The target is ferredoxin: MAKKENKVEKNVPGAYYVDSECIACGMCHEIAPDYFKLDDEGGTAYVAKQPDTDDAKNSCAEAMKSCPVEAIGDDGA

The starting antibody Fv, numbered sequentially along each chain, is: VH: QVQLQESGPGLVKPSQTLSLTCSFSGFSLSTSYHSEGWIRQPSGKGLEWLAHIYYRGIKNYNPSLKSRLTISKDTSKNQVSLKITSVTAADTAVYFCAHGGNRYNAIDYWGQGTLVTVSS VL: DIQMTQSTSSLSASVGDRVTITCRASQSIYKFLNWYQQKPGKAVKLLIYYADKLQSGVPSRFSGSGSGTDYTLTISSLQQEDFATYFCQQFRYRPWTFGQGTKLEIK

Modelled complex:
Amino acid sequence: MAKKENKVEKNVPGAYYVDSECIACGMCHEIAPDYFKLDDEGGTAYVAKQPDTDDAKNSCAEAMKSCPVEAIGDDGA
Amino acid sequence: QVQLQESGPGLVKPSQTLSLTCSFSGFSLSTSYHSEGWIRQPSGKGLEWLAHIYYRGIKNYNPSLKSRLTISKDTSKNQVSLKITSVTAADTAVYFCAHGGNRYNAIDYWGQGTLVTVSS
Amino acid sequence: DIQMTQSTSSLSASVGDRVTITCRASQSIYKFLNWYQQKPGKAVKLLIYYADKLQSGVPSRFSGSGSGTDYTLTISSLQQEDFATYFCQQFRYRPWTFGQGTKLEIK
């Protein structure tokens, strides 16, 4: 379960965030490439853009559900 | 070169706890960006994923077995272990330990497997 | 759970043949699929990850393709050492599940 107090710094503000338990597996980027990016220097993914359409929201929710370590949360606002 | 060696009891009686250990050489479990796990193969059947442990310590279990499984890691001994409680004949299988990097959840290295038979 | 089906359990072919092994998922898996080779007495070997990426040290005669629910492993020119069982594994949703395998026999 992702914790908003552990958000990585590169997340843009909004509901979705990546926390520090992320292992940089790349799945969220493959599912929602405009919204989740990999930070090679920081060793995690991060949210680069918040979803604003139903399709984008569905993709981000799918990325969250697919995360193997549950490091993506939606309670960040 | 990374090598994995499973160690297990061979024979376990029903209702007992099955304990397995995987010993690693050529790789240190105290490093980052890796995962270890266990997969089993009953005779004449397909492979079944059991559990994984990630370098940060997060554990994932197959939901159908979750209440009976415990995966753990001992970095000082360079070992990963699995316990399965309350075993039945359905737990008879070859058990493989697994190791990989964290990208794409690929299993780069497998052990050769150890047979565990559950029999009265 | 996502069910992985390899419709062919056994396949016979000759050295030099082009061989295709298929894997179908019960729902879309976004190319989150790996291919493995299992030989008796040997450790299982990763061949292809993320549907179409060749693992380091694997001969270029191996390739993967597919999207959605349908994926293939291709051996462009079969060699004697390719006698093995091949299976796919999805990693989109836990539990991660495997196909039952395709045993490749060389005539």
């Amino acid at each position: 379960m992702a914790k908003k107090e552990n958000k990585v710094e590169k997340n843009v503000p909004g509901a979705y965030y990546v926390d520090s338990e992320c292992i940089a597996c790349g799945m969220c980027h493959e599912i929602a490439p405009d919204y989740f990016k990999l930070d090679d220097e920081g060793g995690t993914a991060y949210v680069a853009k918040q979803p604003d359409t139903d399709d984008a929201k569905n993709s981000c929710a799918e990325a969250m559900k697919s995360c193997p370590v549950e490091a993506i949360g939606d309670d960040g606002a | 070169q990374v090598q994995l060696q499973e160690s297990g009891p061979g024979l376990v009686k029903p209702s007992q706890t099955l304990s397995l250990t995987c010993s690693f050489s050529g790789f240190s479990l105290s490093t980052s960006y890796h995962s270890e796990g266990w997969i089993r193969q009953p005779s004449g059947k397909g492979l079944e994923w059991l559990a994984h442990i990630y370098y940060r310590g997060i554990k994932n279990y197959n939901p159908s077995l979750k209440s009976r499984l415990t995966i753990s890691k001992d970095t000082s001994k360079n070992q990963v272990s699995l316990k399965i409680t309350s075993v039945t004949a359905a737990d008879t299988a070859v058990y493989f330990c697994a190791h990989g990097g964290n990208r794409y959840n690929a299993i780069d290295y497998w052990g050769q497997g150890t047979l565990v038979t559950v029999s009265s | 759970d996502i069910q992985m089906t390899q419709s062919t359990s056994s396949l016979s072919a000759s050295v030099g043949d082009r061989v295709t092994i298929t894997c179908r998922a019960s729902q879309s898996i976004y190319k989150f699929l790996n291919w493995y080779q299992q030989k008796p007495g040997k450790a299982v070997k990763l061949l292809i990850y993320y549907a179409d990426k060749l693992q380091s040290g694997v001969p270029s005669r191996f390739s993967g393709s597919g999207s959605g629910t349908d994926y293939t492993l291709t051996i462009s020119s079969l060699q004697q050492e390719d006698f093995a069982t091949y299976f796919c594994q999805q990693f989109r949703y836990r539990p991660w599940t495997f196909g039952q395998g395709t045993k490749l026999e060389i005539k």

All structures and binding effects here are computed predictions, not experimental measurements.

We begin with heavy Arg56Leu, light Phe32Asn and light Tyr93Phe, and the prediction is reduced binding. In the starting template, heavy Arg56 hydrogen-bonds to the backbone of target Ser20 and Cys22, light Phe32 covers target Met27, Glu30 and Ile31, and light Tyr93 bonds to target Glu62. The mutant cannot be placed reliably, so which change hurts is unclear.

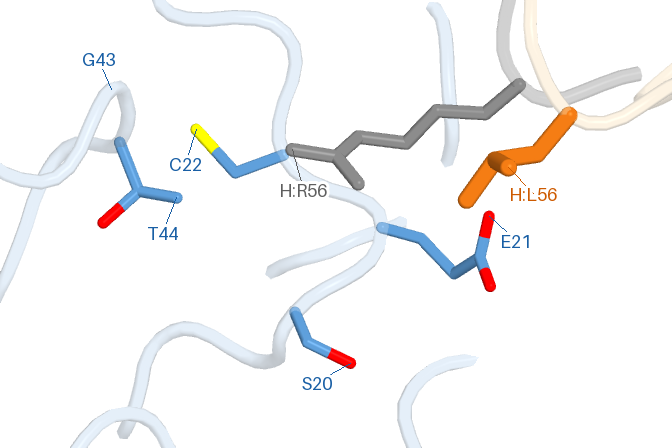
Heavy Arg56Leu, overlaid on the template's pose, with the old side chain gray, the new one orange and target Ser20, Glu21 and Cys22 blue. These views use one predicted model apiece and draw its polar contacts as dashes; the text counts only contacts that most of the models share.

The heavy Ser35Ala and Ile58Leu mutant is predicted to bind less tightly than the template. Heavy Ser35 has no lasting contact, while heavy Ile58 rests against target Glu21 and Val69. Leucine's different branching may fit poorly there, but the pose is too uncertain to tell.

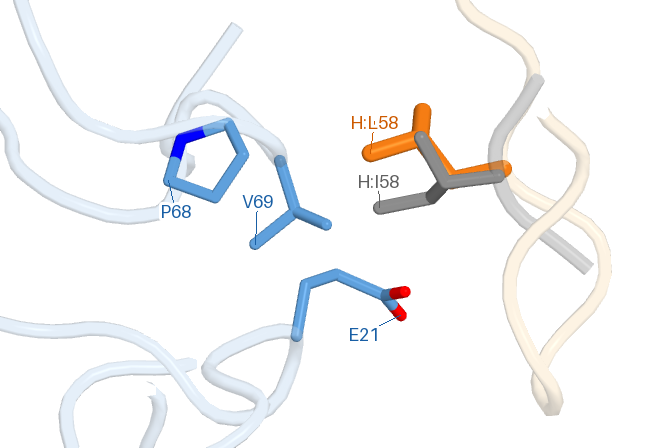
Heavy Ile58Leu beside target Glu21, Pro68 and Val69.

With light Tyr93Leu and Trp96Tyr, the binder is expected to outperform the template. Leucine gives up the hydrogen bond to target Glu62 but still lies against Lys65 and Ser66, and either ring at light 96 only grazes target Pro68. Elsewhere, heavy Asn102 gains a bond to the target backbone, while heavy Arg56 and Tyr104 each lose one. These trades do not clearly explain the gain. This mutant becomes the template.

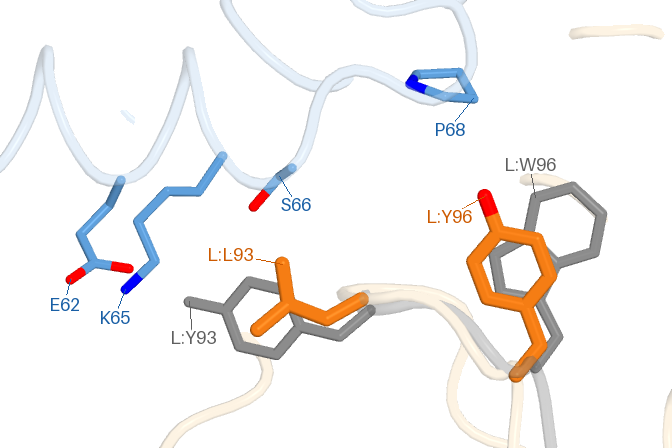
Light Tyr93Leu and Trp96Tyr with target Glu62, Lys65, Ser66 and Pro68.

For heavy Tyr54Ser with Asn102Trp, the prediction is sharply reduced binding. Serine removes a ring that covers target Ile23, Pro68 and Val69, and tryptophan replaces a small amide bonded to the backbone of target Ile23 and Ala24. Either could be costly, and no dependable pose emerges.

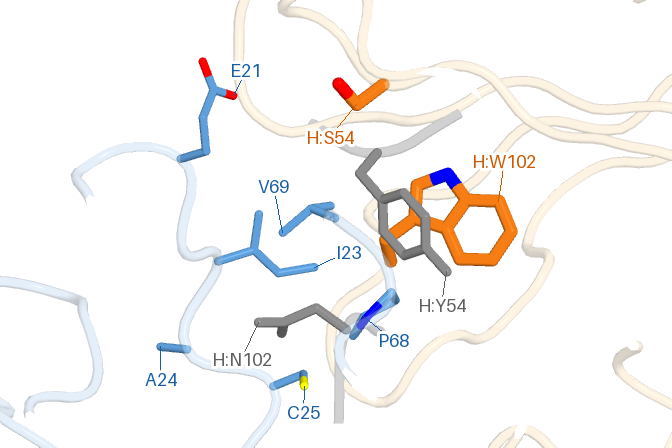
Heavy Asn102Trp and Tyr54Ser near target Ile23, Ala24, Pro68 and Val69.

The light Tyr50His and Tyr96Leu mutant is modelled to bind about as tightly as the template, which we keep. Histidine still leans on target Glu30 without tyrosine's hydrogen bond, leucine loses a marginal touch on target Pro68, and light Arg92 gains a backbone bond to target Ser66. The bond from light 50 seems dispensable here, where a ring remains.

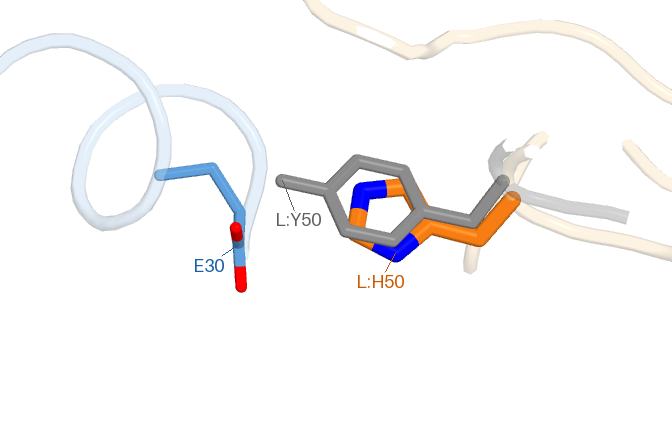
Light Tyr50His beside target Glu30.

Carrying heavy Arg103Lys with light Tyr30Asp and Phe32Leu, the binder falls far below the template in predicted binding. The pose shifts, and lysine hardly reaches target Cys25, where arginine rests in the template. Leucine keeps target Met27 but loses Glu30 and Ile31. Aspartate trades contact with target Ile31 for a place near Glu62, where the like charges probably repel.

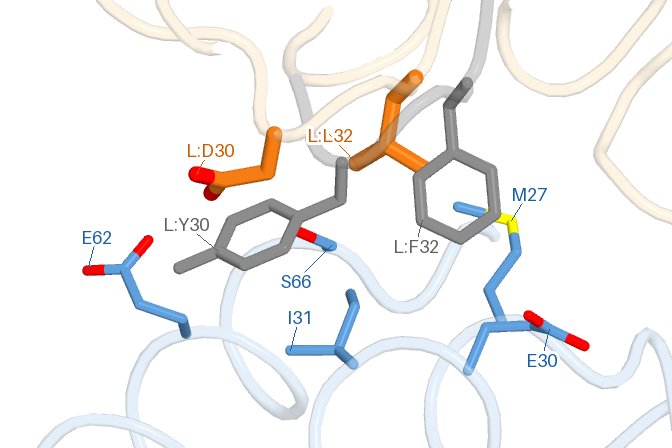
Light Phe32Leu and Tyr30Asp with target Met27, Glu30, Ile31 and Glu62.

Next come light Phe32His and Leu93Ser, which greatly reduce predicted binding. Both put polar groups where the template lays nonpolar surface on the target's helices, around Met27 and Ile31 and at Lys65 and Ser66. Lost packing is a reasonable guess, though the mutant's placement is uncertain.

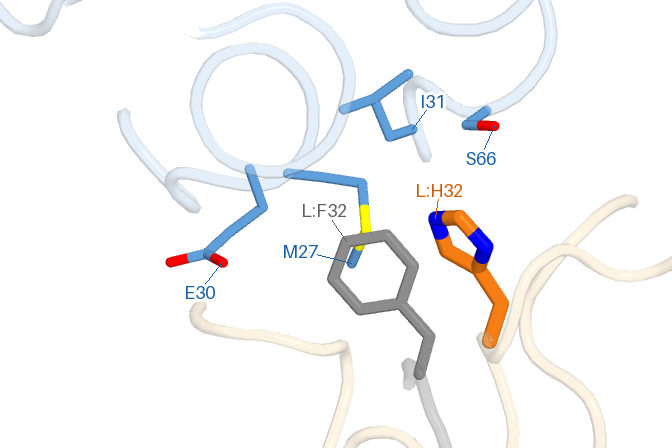
Light Phe32His near target Met27, Glu30 and Ile31.

The mutant with heavy Asn102Pro and light Leu93Asn and Arg94Lys is computed to bind less tightly than the template. Proline touches target Ile23 but cannot donate asparagine's hydrogen bonds to the backbone. Light Asn93 loses target Lys65 and only brushes Ser66, and light Lys94 drops the salt bridge to target Glu70. Any of these could contribute.

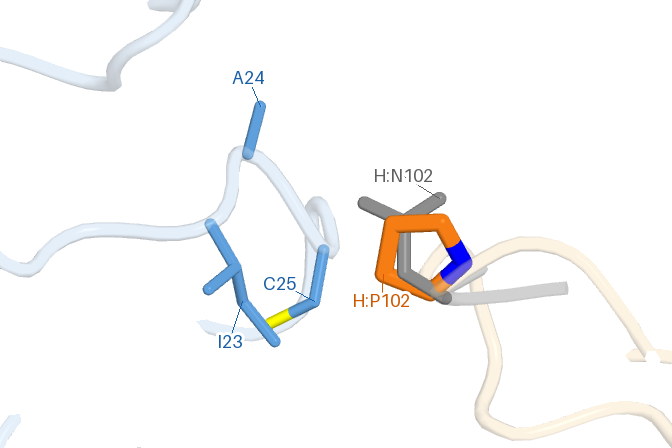
Heavy Asn102Pro beside target Ile23, Ala24 and Cys25.

With heavy Arg103Thr and light Phe32Ser and Phe91Met, the binder is predicted to underperform the template. The shorter threonine and serine scarcely reach target Cys25 and Met27, respectively, and light Tyr50 loses its bond to target Glu30. Methionine is as peripheral as the ring it replaces. New contacts from heavy Tyr104 to target Cys25 and Gly26 apparently cannot compensate.

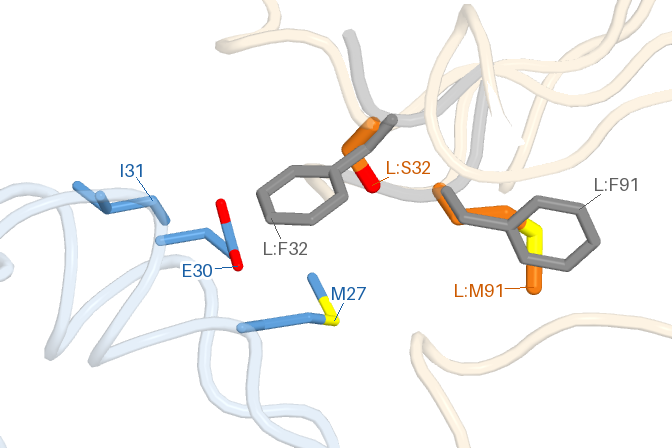
Light Phe32Ser and Phe91Met with target Met27, Glu30 and Ile31.

For heavy Tyr54Gly with light Tyr50Glu, the prediction is much weaker binding. Glycine strips the ring from the hydrophobic patch at target Ile23, Pro68 and Val69, while glutamate puts an acid where tyrosine bonds to target Glu30. A cavity and charge repulsion are plausible, but there is no trustworthy pose to check.

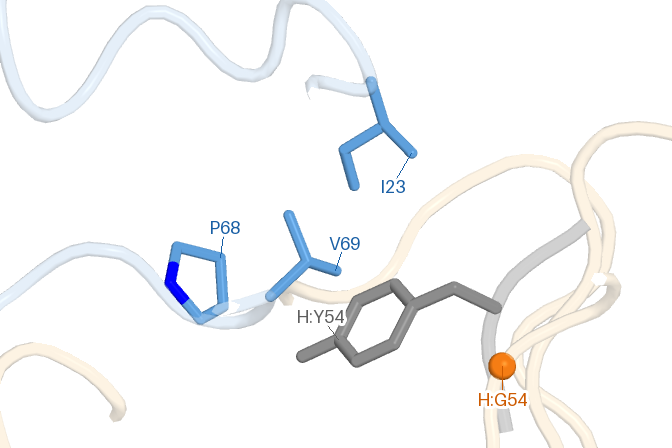
Heavy Tyr54Gly near target Ile23, Pro68 and Val69.

The mutant combining heavy Tyr55Gln with light Phe32Gln and Tyr96Pro is expected to bind far less tightly than the template. The glutamines replace rings lying on target Ile23 and on the helix bearing Met27, and proline may distort light CDR3. These remain guesses, since the binding geometry is unresolved.

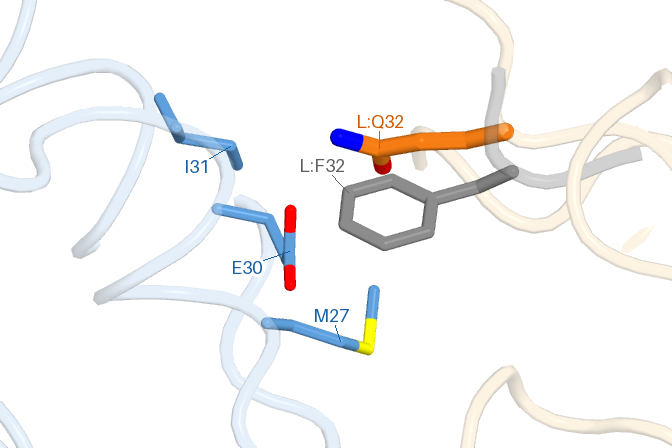
Light Phe32Gln, overlaid on the template's pose, with target Met27, Glu30 and Ile31.

Given heavy Ile58Leu and light Tyr30Arg, the binder does far worse than the template in the prediction, and cannot be positioned with confidence. Leucine again alters the side chain facing target Glu21 and Val69. Arginine replaces a ring on target Ile31 with a flexible, charged group, probably a poor partner for that hydrophobic residue.

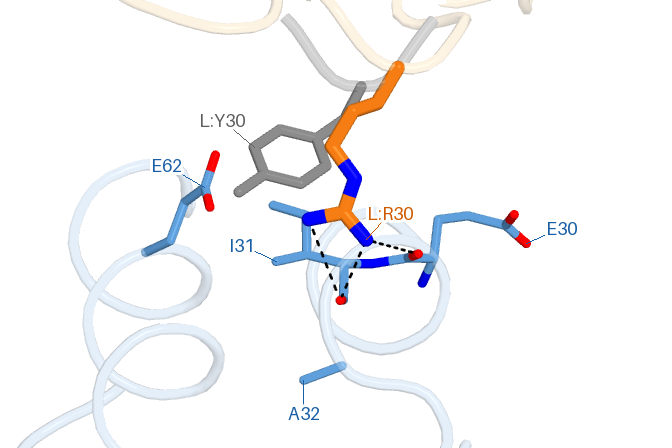
Light Tyr30Arg near target Glu30, Ile31 and Glu62.

Turning to light Phe32Tyr and Tyr50Val, we find predicted binding greatly reduced. The new tyrosine keeps phenylalanine's contacts and adds hydrogen bonds to the backbone of target Gly26 and Met27, whereas valine loses hold of target Glu30. That points toward light 50, although a cost of burying the new hydroxyl cannot be excluded.

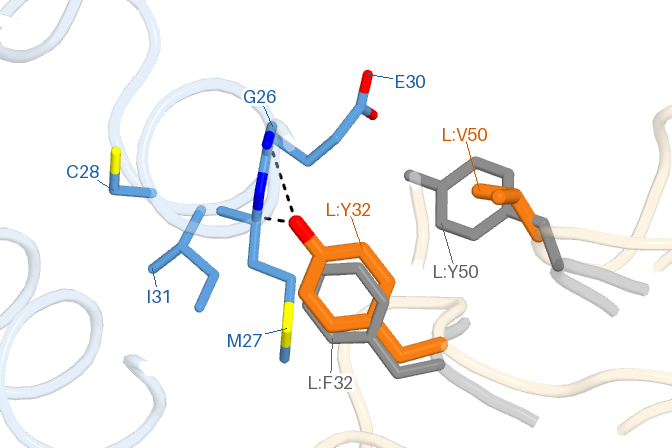
Light Phe32Tyr and Tyr50Val with target Gly26, Met27, Glu30 and Ile31.

The heavy Ile58Ala and Asn105Gln mutant is predicted to bind more tightly than the template. Alanine keeps target Val69 and releases Glu21, while nearby heavy Arg56 comes away from target Glu21 and Ile23. Glutamine, one methylene longer, settles on target Pro68, which asparagine only skims. Extra reach or relieved crowding could be responsible, and both changes enter the template.

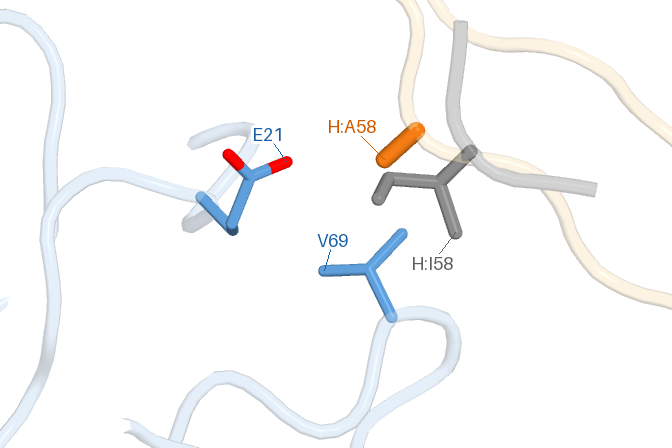
Heavy Ile58Ala beside target Glu21 and Val69.

With heavy Tyr55Trp and light Phe91Pro and Arg94Lys, the binder is computed to outperform the template. Tryptophan preserves the packing and backbone bond at target Ile23, lysine this time holds the salt bridge to target Glu70, and proline largely withdraws from target Met27. The gain may be indirect: heavy Arg103 now pairs with target Glu30, and light Arg92 reaches target Met27 and bonds to Ser66. All three changes carry forward.

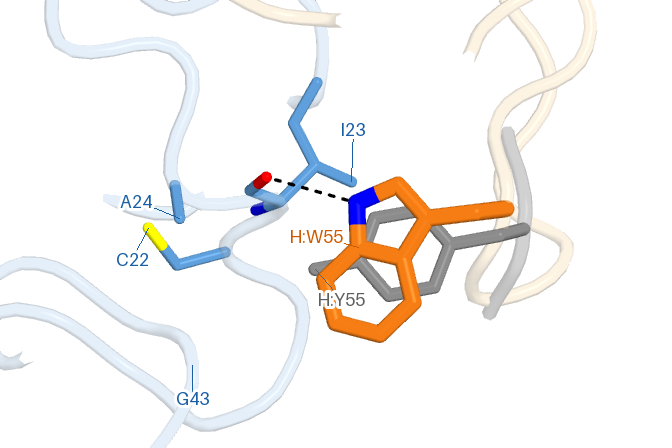
Heavy Tyr55Trp with target Cys22, Ile23, Ala24 and Gly43.

For heavy Tyr54Val with Tyr104Ser, the prediction is a large drop in binding. Valine still contacts target Ile23 and Val69, but serine abandons the ring's contact with target Glu30. Heavy Arg103 also loses its salt bridge to that glutamate and its backbone bond to target Cys25. This suggests damage around heavy CDR3, without clearing the valine.

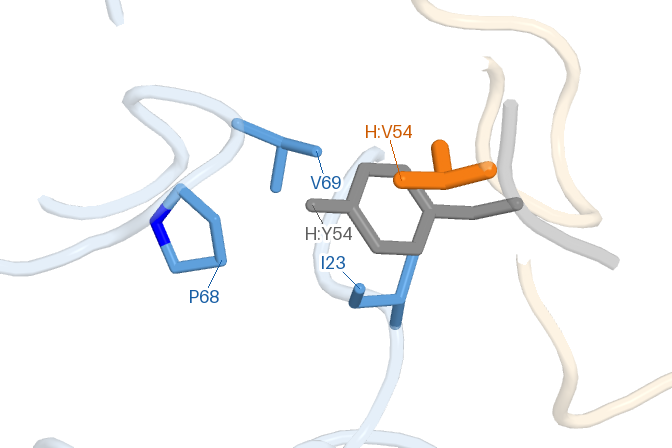
Heavy Tyr54Val near target Ile23, Pro68 and Val69.

The mutant with heavy Arg56Tyr and Arg103Glu and light Arg92Tyr is modelled to bind far less tightly than the template. Heavy Tyr56 bonds to the target backbone at Glu21 instead of Cys22 and Gly43. Heavy Glu103 forfeits the salt bridge to target Glu30, and light Tyr92 adds packing but turns the bridge to target Glu62 into a hydrogen bond. Removing so much positive charge probably suits this acidic surface badly.

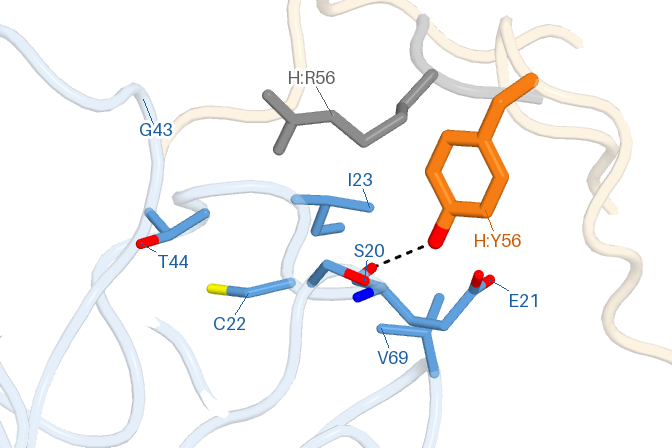
Heavy Arg56Tyr with target Glu21, Cys22, Ile23 and Gly43.

The best design carries heavy Tyr55Trp, Ile58Ala and Asn105Gln with light Phe91Pro, Tyr93Leu, Arg94Lys and Trp96Tyr. It has a confidently modelled interface and is predicted to bind far better than the start: VH: QVQLQESGPGLVKPSQTLSLTCSFSGFSLSTSYHSEGWIRQPSGKGLEWLAHIYWRGAKNYNPSLKSRLTISKDTSKNQVSLKITSVTAADTAVYFCAHGGNRYQAIDYWGQGTLVTVSS VL: DIQMTQSTSSLSASVGDRVTITCRASQSIYKFLNWYQQKPGKAVKLLIYYADKLQSGVPSRFSGSGSGTDYTLTISSLQQEDFATYFCQQPRLKPYTFGQGTKLEIK

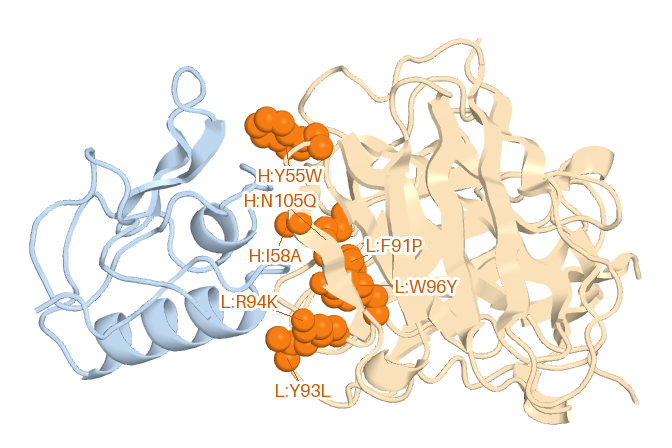
The final complex, with the target pale blue, the binder pale orange and the changed side chains as orange spheres.

Since every mutant combines changes, the preferences of single positions are inferences. The predictions favor rings at light 30, 32 and 50 and heavy 104 against the target helix bearing Met27, Glu30 and Ile31, and at heavy 54 and 55 over target Ile23. They favor hydrogen-bond donors for the target's loop backbone, as heavy Arg56 and Asn102 provide, and positive charges at heavy 103, light 92 and light 94 facing target Glu30, Glu62 and Glu70, respectively. Around target Lys65 to Val69, leucine at light 93, glutamine at heavy 105 and a small residue at heavy 58 accompany gains.

They disfavor acids beside the target's glutamates, leucine at heavy 58 and smaller replacements for heavy Tyr54, and every mutant that replaces light Phe32 fares worse. Overall, they favor a binder that keeps its aromatic packing and complementary charge, rather than one that trades them for extra hydrogen bonds.